# Fitting a minibinder to RegX3, side chain by side chain

A tyrosine stands out from a helix of the sensory transduction protein RegX3 from Pirellulaceae, offering a ring to lean on and a hydroxyl for hydrogen bonds. Positively charged residues flank it, and a hydrophobic patch lies nearby. Our 70-residue minibinder is modelled against this surface. All structures and binding outcomes here are computed, and none has been measured.

Target sequence: MSAPLILIAEDNPGLARVLSYKLRASGFQTSVANDGTAAWQQFQDCQPDAVLSDHEMPGMTGVELCEQIRRSTTHAGVPFILVTGRQLELQATGIVEQLDIQALFAKPFSPKDIVRTLQQCLPSNVTPATPLS

Starting binder: NPMSREERERRRALIDRYIKTLDELLDQGKVEEGERTFRERIKRAREAGEHDFERDLENILDQMLEFYDQ

Predicted starting complex, target first:
């Protein structure tokens, strides 16, 4: 049985560390990328079960990361959760629906809500192992 | 001076323990105790001249308190 792997794309080191701890304490595995370019590379390398991304990252934004992922050929449908300081502005653009973003959270947010959303959006429905029969 | 791999591993383990202890105190409603104890660790990092560690711990404390207040 392997725990679901969550890719965390977050350029704030303190926030990334706390999110990684909270997710690991809740039974996930985590991989952390500190900018969008690194997140895209790690996505291709590790094929995570979900992506949790900050929007406001230097270079490649969380939306641009999601666009890259949705254009990929093998893992395009991965659940993607976006966190932003500008939730209302992003919602007004329609980008959440256009990119099939699973959830959009405003900062400041609750880690418990992130955990709950990840548990709800994983395709296995919290079944960590394949049934033998 | 760049830290050795062993020093990075030790620091990572310390940070995880400090976060776990703070999280447990905050879950028990012991906010003042959690913050005070964590700030003692920040002070020790500062007195040791480990300014990057001190800054990391300060950022972590701020994030943890922000999350608890949600």
């Amino acid at each position: 049985m392997s725990a679901p792997l969550i890719l965390i794309a977050e350029d704030n080191p303190g926030l990334a560390r706390v999110l990684s701890y909270k997710l690991r304490a809740s039974g996930f595995q985590t991989s952390v990328a500190n900018d969008g370019t690194a997140a895209w590379q790690q996505f291709q390398d590790c094929q995570p079960d979900a992506v949790l991304s900050d929007h406001e990252m230097p270079g490649m934004t969380g939306v641009e990361l999601c666009e890259q992922i949705r254009r990929s050929t093998t893992h395009a449908g991965v659940p993607f959760i976006l966190v932003t300081g500008r939730q209302l502005e992003l919602q007004a653009t329609g980008i959440v629906e256009q990119l099939d973003i699973q959830a959009l959270f405003a900062k400041p947010f609750s880690p418990k809500d992130i955990v709950r959303t990840l548990q709800q959006c994983l395709p296995s429905n919290v079944t960590p192992a394949t049934p033998l029969s | 001076n760049p830290m050795s791999r062993e020093e990075r591993e030790r620091r990572r383990a310390l940070i995880d323990r400090y976060i776990k202890t703070l999280d447990e105190l905050l879950d028990q409603g012991k906010v003042e105790e959690g913050e005070r104890t964590f700030r003692e660790r920040i002070k020790r990092a500062r007195e040791a001249g480990e300014h990057d560690f001190e800054r990391d711990l300060e950022n972590i404390l701020d994030q943890m308190l922000e999350f608890y207040d949600q």

On the binder's first helix, Ile19, Lys20 and Asp23 surround that tyrosine, target Tyr21, while Asp16 and Asp23 form salt bridges with target Arg24 and Lys22. The third helix sets Phe67 against the hydrophobic patch. Each candidate makes substitutions in the parent, the best binder so far, and only an improvement is carried forward.

## 1. Positions 20 and 67

With phenylalanine in place of Lys20 and aspartate in place of Phe67, predicted binding is weaker. In the parent, Lys20 rests on target Tyr21, and Phe67 covers target Leu15, Val18, Phe109 and Pro111. The candidate has no reliable pose, but burying a charge in that patch would plausibly be costly.

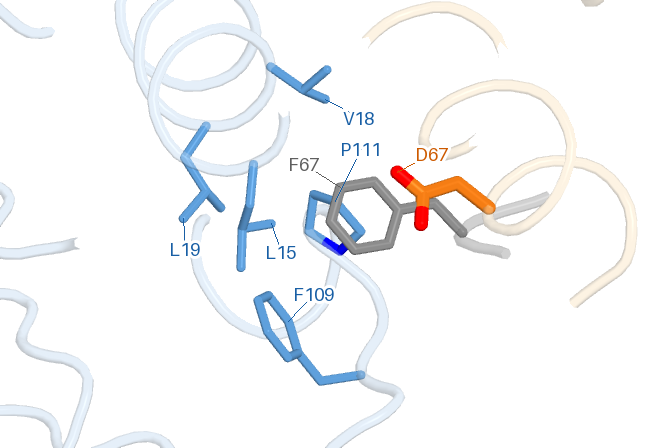
Aspartate (orange) in place of Phe67 (gray), with target Leu15, Val18, Phe109 and Pro111 in blue. These views use one predicted model apiece and draw its polar contacts as dashes; only those that persist from model to model count as bonds in the text.

## 2. Positions 19 and 55

Methionine in place of Ile19, with alanine in place of Arg55, scores above the parent and replaces it. Isoleucine touches only target Tyr21, whereas the longer, flexible methionine also reaches Arg17 and Val18. Position 55, on the third helix, makes no lasting contact either way. Either substitution could be responsible.

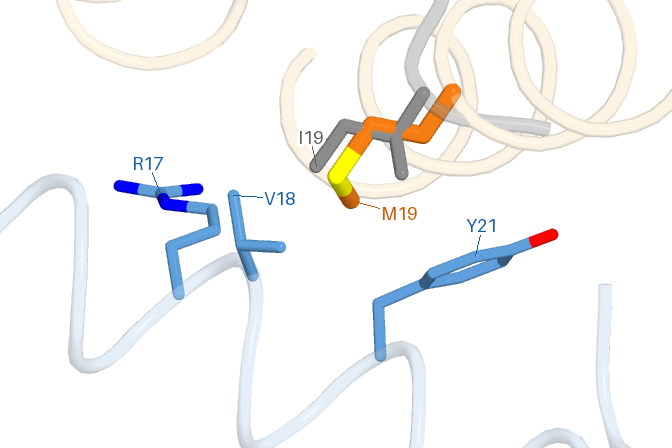
Methionine in place of Ile19, beside target Arg17, Val18 and Tyr21.

## 3. Positions 12 and 67

Aspartate in place of Arg12 and leucine in place of Phe67 are predicted to boost binding greatly, and both are kept. On the first helix, a like charge grazing target Arg17 becomes a salt-bridge partner. Leucine retains target Val18, Phe109 and Pro111 but gives up Leu15 and Leu19, while binder Gln63 gains target Gly14. Charge pairing is an appealing explanation, though leucine may contribute too.

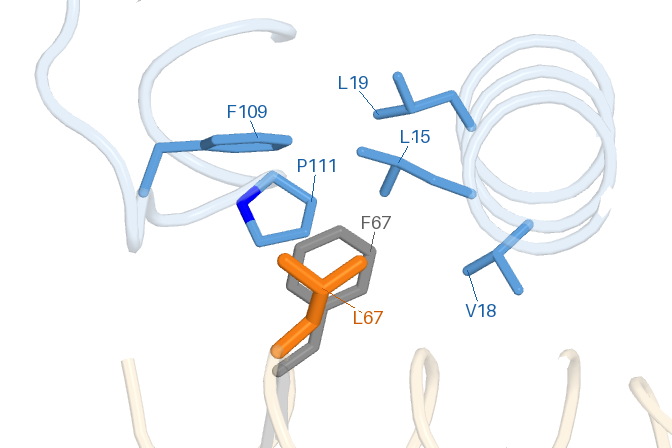
Leucine in place of Phe67, among target Leu15, Val18, Leu19, Phe109 and Pro111.

## 4. Positions 60 and 66

Leucine in place of Ile60, plus phenylalanine in place of Glu66, scores far below the parent. Both sit on the third helix. Leucine still meets target Arg17, and phenylalanine presses against target Pro108, which glutamate only brushes. These contacts do not explain the drop.

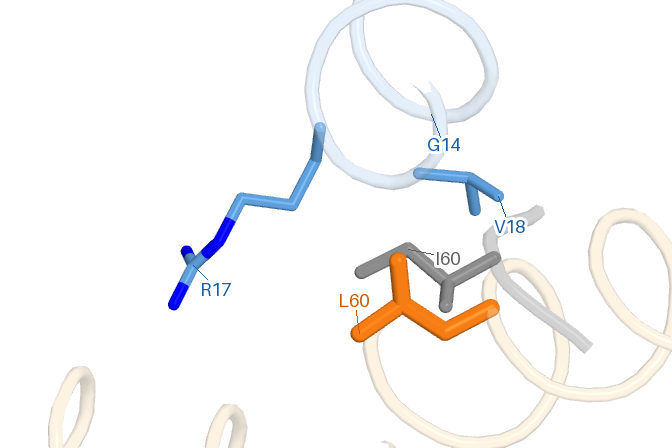
Leucine in place of Ile60, near target Gly14, Arg17 and Val18.

## 5. Positions 63 and 66

Asparagine in place of Gln63 and isoleucine in place of Glu66 leave predicted binding about the same. The shorter amide keeps target Gly14 and Leu15, and isoleucine only skims target Pro108. Binder Asp23 loses its hydrogen bond to target Tyr21, and binder Leu67 leaves target Val18, at no evident net cost.

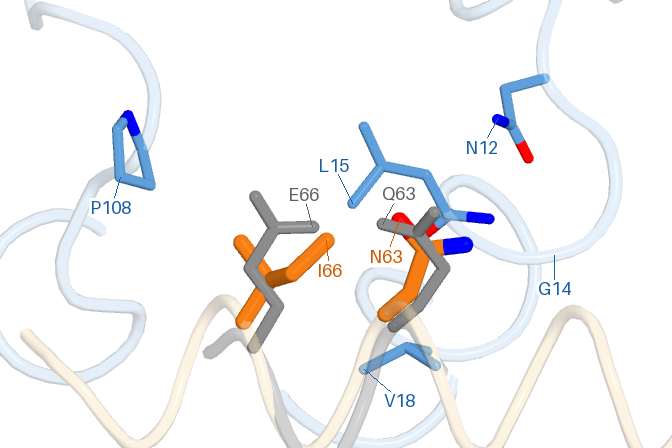
Asparagine in place of Gln63 and isoleucine in place of Glu66, with target Gly14, Leu15 and Pro108.

## 6. Positions 63 and 68

Asparagine in place of both Gln63 and Tyr68 scores roughly level with the parent. Position 63 keeps target Leu15 but loses Gly14, and neither residue at 68 steadily engages the target. A shorter amide at 63 again seems tolerated.

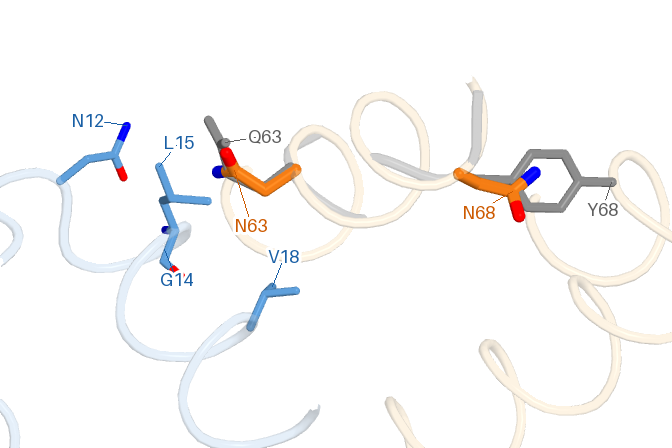
Asparagine in place of Gln63 and Tyr68, with target Gly14 and Leu15.

## 7. Positions 12 and 60

With asparagine in place of Asp12 and methionine in place of Ile60, predicted binding is much weaker. The salt bridge to target Arg17 becomes a hydrogen bond, and binder Met19 loses that arginine. Met60 retains it and adds target Gly14. Losing the charge may matter, but its effect is not isolated.

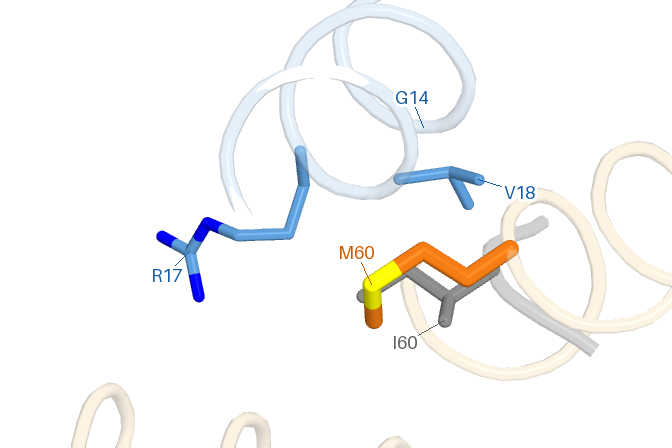
Methionine in place of Ile60, beside target Gly14, Arg17 and Val18.

## 8. Positions 16 and 23

Glycine in place of Asp16 and proline in place of Asp23 are predicted to diminish binding sharply. The parent's aspartates pair with target Arg24 and Lys22, and Asp23 also hydrogen-bonds to target Tyr21. No trustworthy pose emerges, perhaps because both replacements remove a charge and tend to destabilize helices.

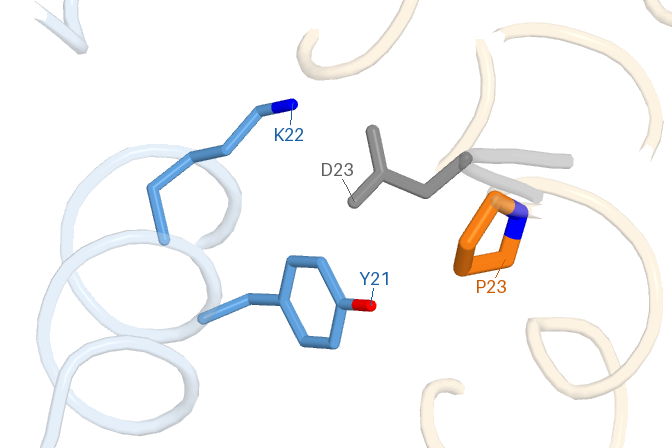
Proline in place of Asp23, overlaid on the parent's pose beside target Tyr21 and Lys22.

## 9. Positions 59 and 67

Histidine in place of Asn59, with isoleucine in place of Leu67, scores far below the parent. From the third helix, Asn59 hydrogen-bonds to target Asn12 and rests on Gly14, whereas histidine merely grazes the glycine. Isoleucine, branching nearer the backbone, keeps target Pro111 but loses Val18 and Phe109. Either change of shape could hurt.

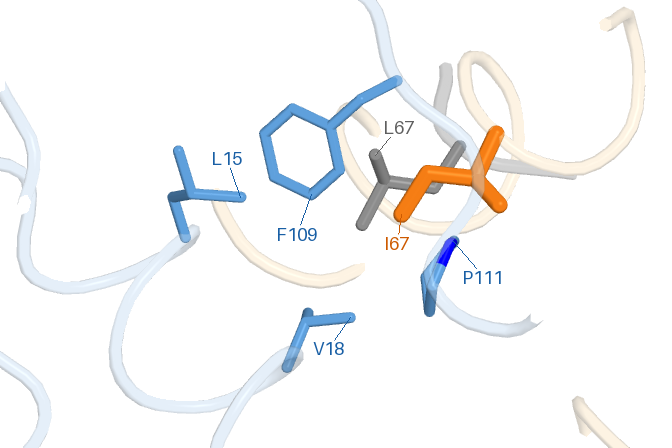
Isoleucine in place of Leu67, with target Val18, Phe109 and Pro111.

## 10. Positions 20 and 60

Put methionine in place of Lys20 and arginine in place of Ile60, and predicted binding is far weaker. The original residues lie against target Tyr21 and Arg17, respectively. Repulsion between the arginines is plausible, but the candidate cannot be placed with confidence.

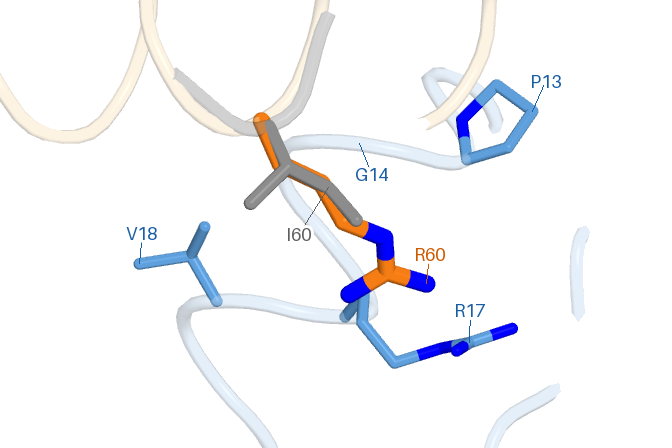
Arginine in place of Ile60, overlaid on the parent's pose near target Gly14, Arg17 and Val18.

## 11. Positions 59 and 63

Tyrosine in place of Asn59 and serine in place of Gln63 are predicted to diminish binding. Tyrosine forfeits the hydrogen bond to target Asn12 and hardly reaches Gly14. Serine trades packing against target Gly14 and Leu15 for a hydrogen bond to Leu15's backbone and contact with Val18, apparently without making up the difference.

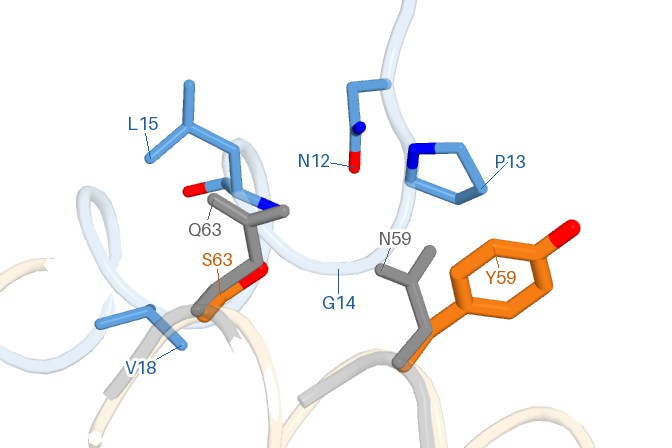
Serine in place of Gln63 and tyrosine in place of Asn59, with target Asn12, Gly14, Leu15 and Val18.

## 12. Positions 20 and 59

With phenylalanine in place of Lys20 and tyrosine in place of Asn59, the candidate scores far below the parent. Phenylalanine maintains contact with target Tyr21. Tyrosine again misses target Asn12, and binder Gln63 slips off target Gly14, suggesting that a ring fits poorly at 59.

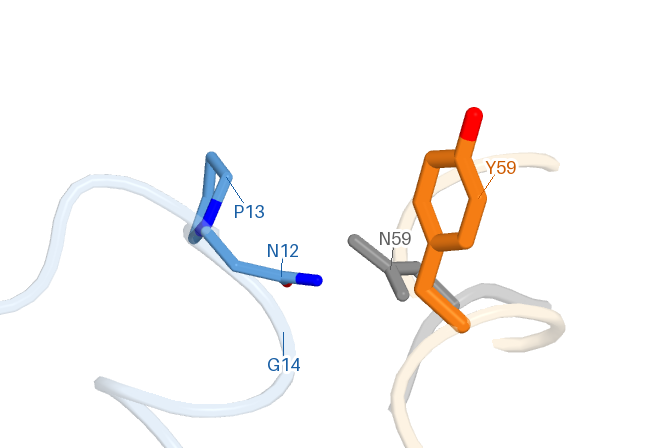
Tyrosine in place of Asn59, near target Asn12, Pro13 and Gly14.

## 13. Positions 60 and 70

Threonine in place of Ile60 and aspartate in place of Gln70 make predicted binding weaker. Isoleucine leans on target Arg17, while the smaller threonine only brushes it and Val18. At the binder's tail, aspartate abandons glutamine's contacts with target Pro108 and Phe109. Lost packing at either spot could account for the result.

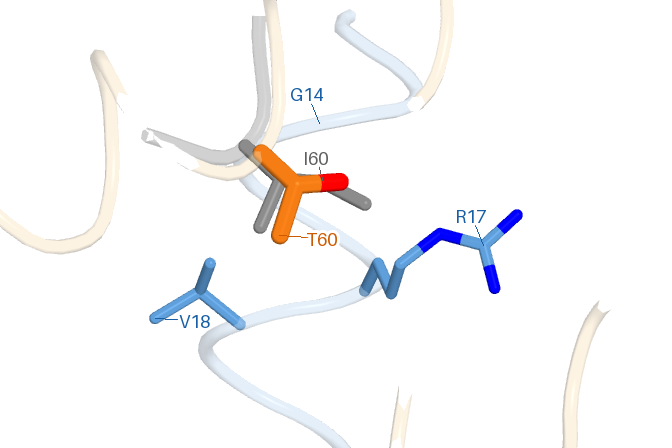
Threonine in place of Ile60, with target Gly14, Arg17 and Val18.

## 14. Positions 60 and 63

Glutamine in place of Ile60, paired with isoleucine in place of Gln63, scores below the parent. Gln60 hydrogen-bonds to target Arg17 and the Gly14 backbone, and Ile63 keeps target Gly14 and Leu15. However, binder Asp16 loses its salt bridge, and binder Asn59 loses target Asn12 and Gly14. The new bonds may come at the expense of existing ones.

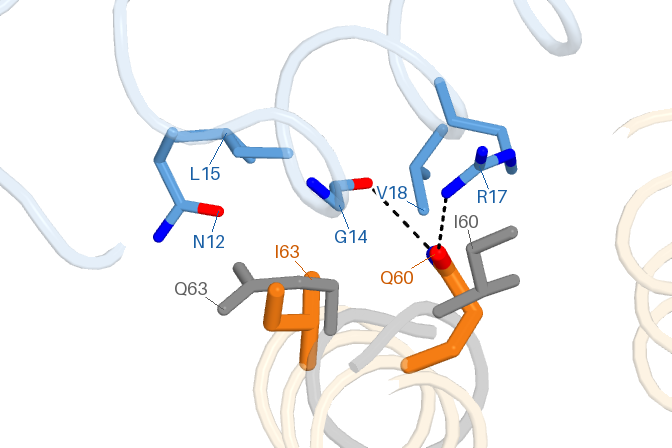
Isoleucine in place of Gln63 and glutamine in place of Ile60, with target Gly14, Leu15 and Arg17.

## 15. Positions 23 and 67

With isoleucine in place of Asp23 and glutamine in place of Leu67, predicted binding is much weaker. Isoleucine still touches target Tyr21 but can neither hydrogen-bond to it nor pair with Lys22. Glutamine meets target Leu15 and Pro111 and bonds to Phe109's backbone, yet its polar tip probably suits this greasy patch poorly.

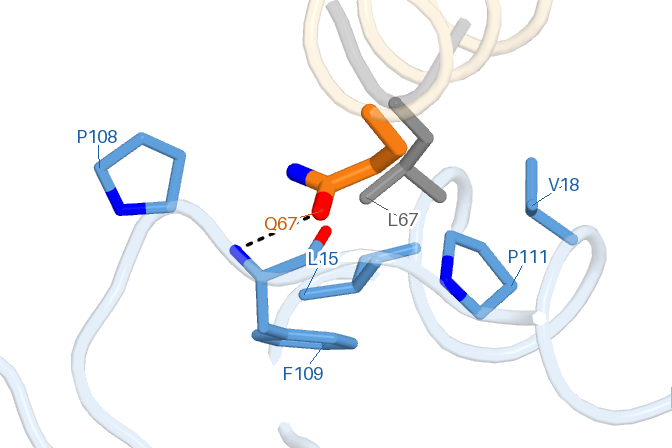
Glutamine in place of Leu67, among target Leu15, Phe109 and Pro111.

## 16. Positions 63 and 66

Tryptophan in place of Gln63 and isoleucine in place of Glu66 are predicted to boost binding, giving a new parent. Tryptophan keeps target Gly14 and Leu15, and isoleucine settles onto target Pro108, although binder Leu67 loses target Val18. Candidate 5 differs only in having asparagine at 63, so tryptophan makes the difference between them. Its broad ring may cover the surface that glycine leaves open.

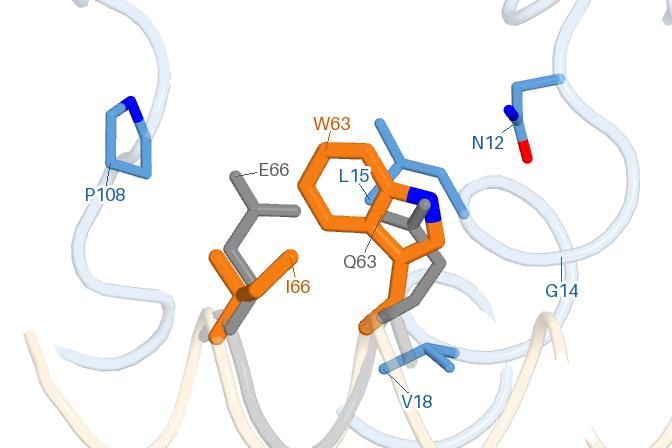
Tryptophan in place of Gln63 and isoleucine in place of Glu66, with target Gly14, Leu15 and Pro108.

## 17. Positions 3 and 63

Proline in place of Met3, with asparagine in place of Trp63, scores below the parent. Position 3 lies in a loop, without lasting target contact before or after. Asparagine still touches target Gly14 and Leu15, so its smaller surface is a likely cause.

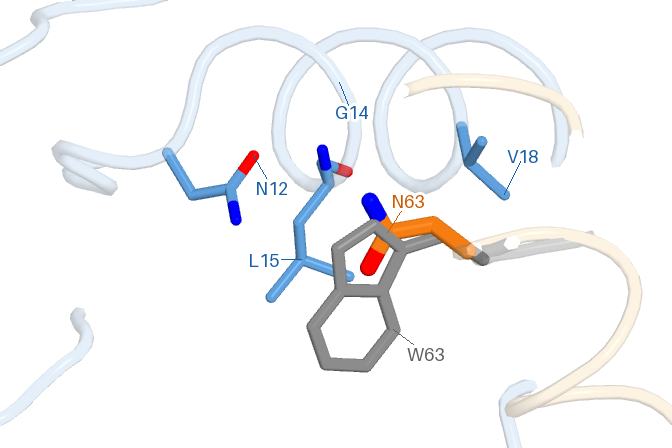
Asparagine in place of Trp63, beside target Gly14 and Leu15.

## 18. Positions 19 and 69

Isoleucine in place of Met19 and arginine in place of Asp69 leave predicted binding essentially unchanged. Isoleucine keeps target Tyr21 but loses Arg17 and Val18, while position 69, on the third helix, remains without a steady partner. Methionine's extra reach may matter less than candidate 2 suggests.

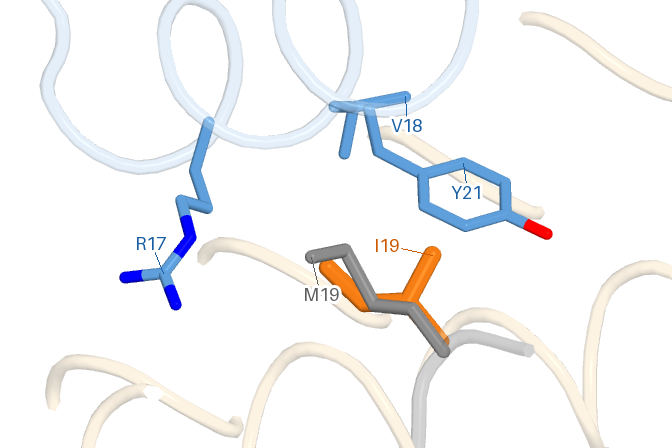
Isoleucine in place of Met19, with target Arg17, Val18 and Tyr21.

## What RegX3 wants from a binder

Candidate 16 is the best overall, with a confidently modelled interface and far stronger predicted binding than the start. It carries the new residues Asp12, Met19, Ala55, Trp63, Ile66 and Leu67.

Final binder: NPMSREERERRDALIDRYMKTLDELLDQGKVEEGERTFRERIKRAREAGEHDFEADLENILDWMLILYDQ

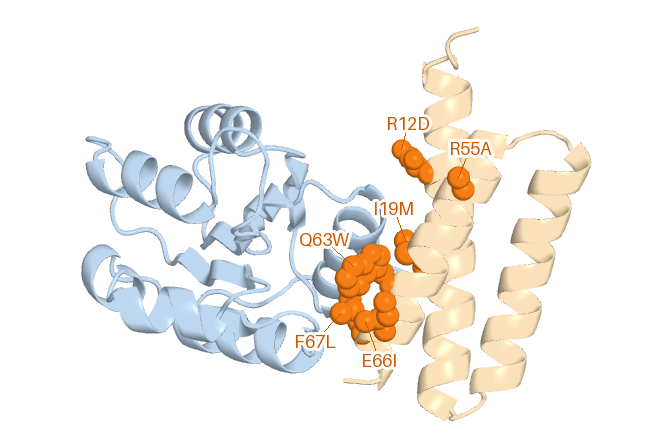
The final complex, with the target pale blue, the binder pale orange and side chains changed from the start as orange spheres.

On the binder's first helix, the predictions favor aspartates at 12, 16 and 23, facing target Arg17, Arg24 and Lys22. Around target Tyr21, they favor methionine or isoleucine at 19 and lysine at 20.

On the third helix, they favor asparagine at 59 for target Asn12, isoleucine at 60 against target Arg17, and tryptophan at 63 over target Gly14 and Leu15. The binder's hydrophobic Met64, Ile66 and Leu67 cover target Val18, Pro108, Phe109 and Pro111, with binder Gln70 resting on the target's loop.

The predictions disfavor lost acidic partners, helix breakers, rings at 59, replacements for Ile60 and polar groups at 67. Each of those was tried alongside another substitution, so treat them as patterns whose individual effects remain uncertain.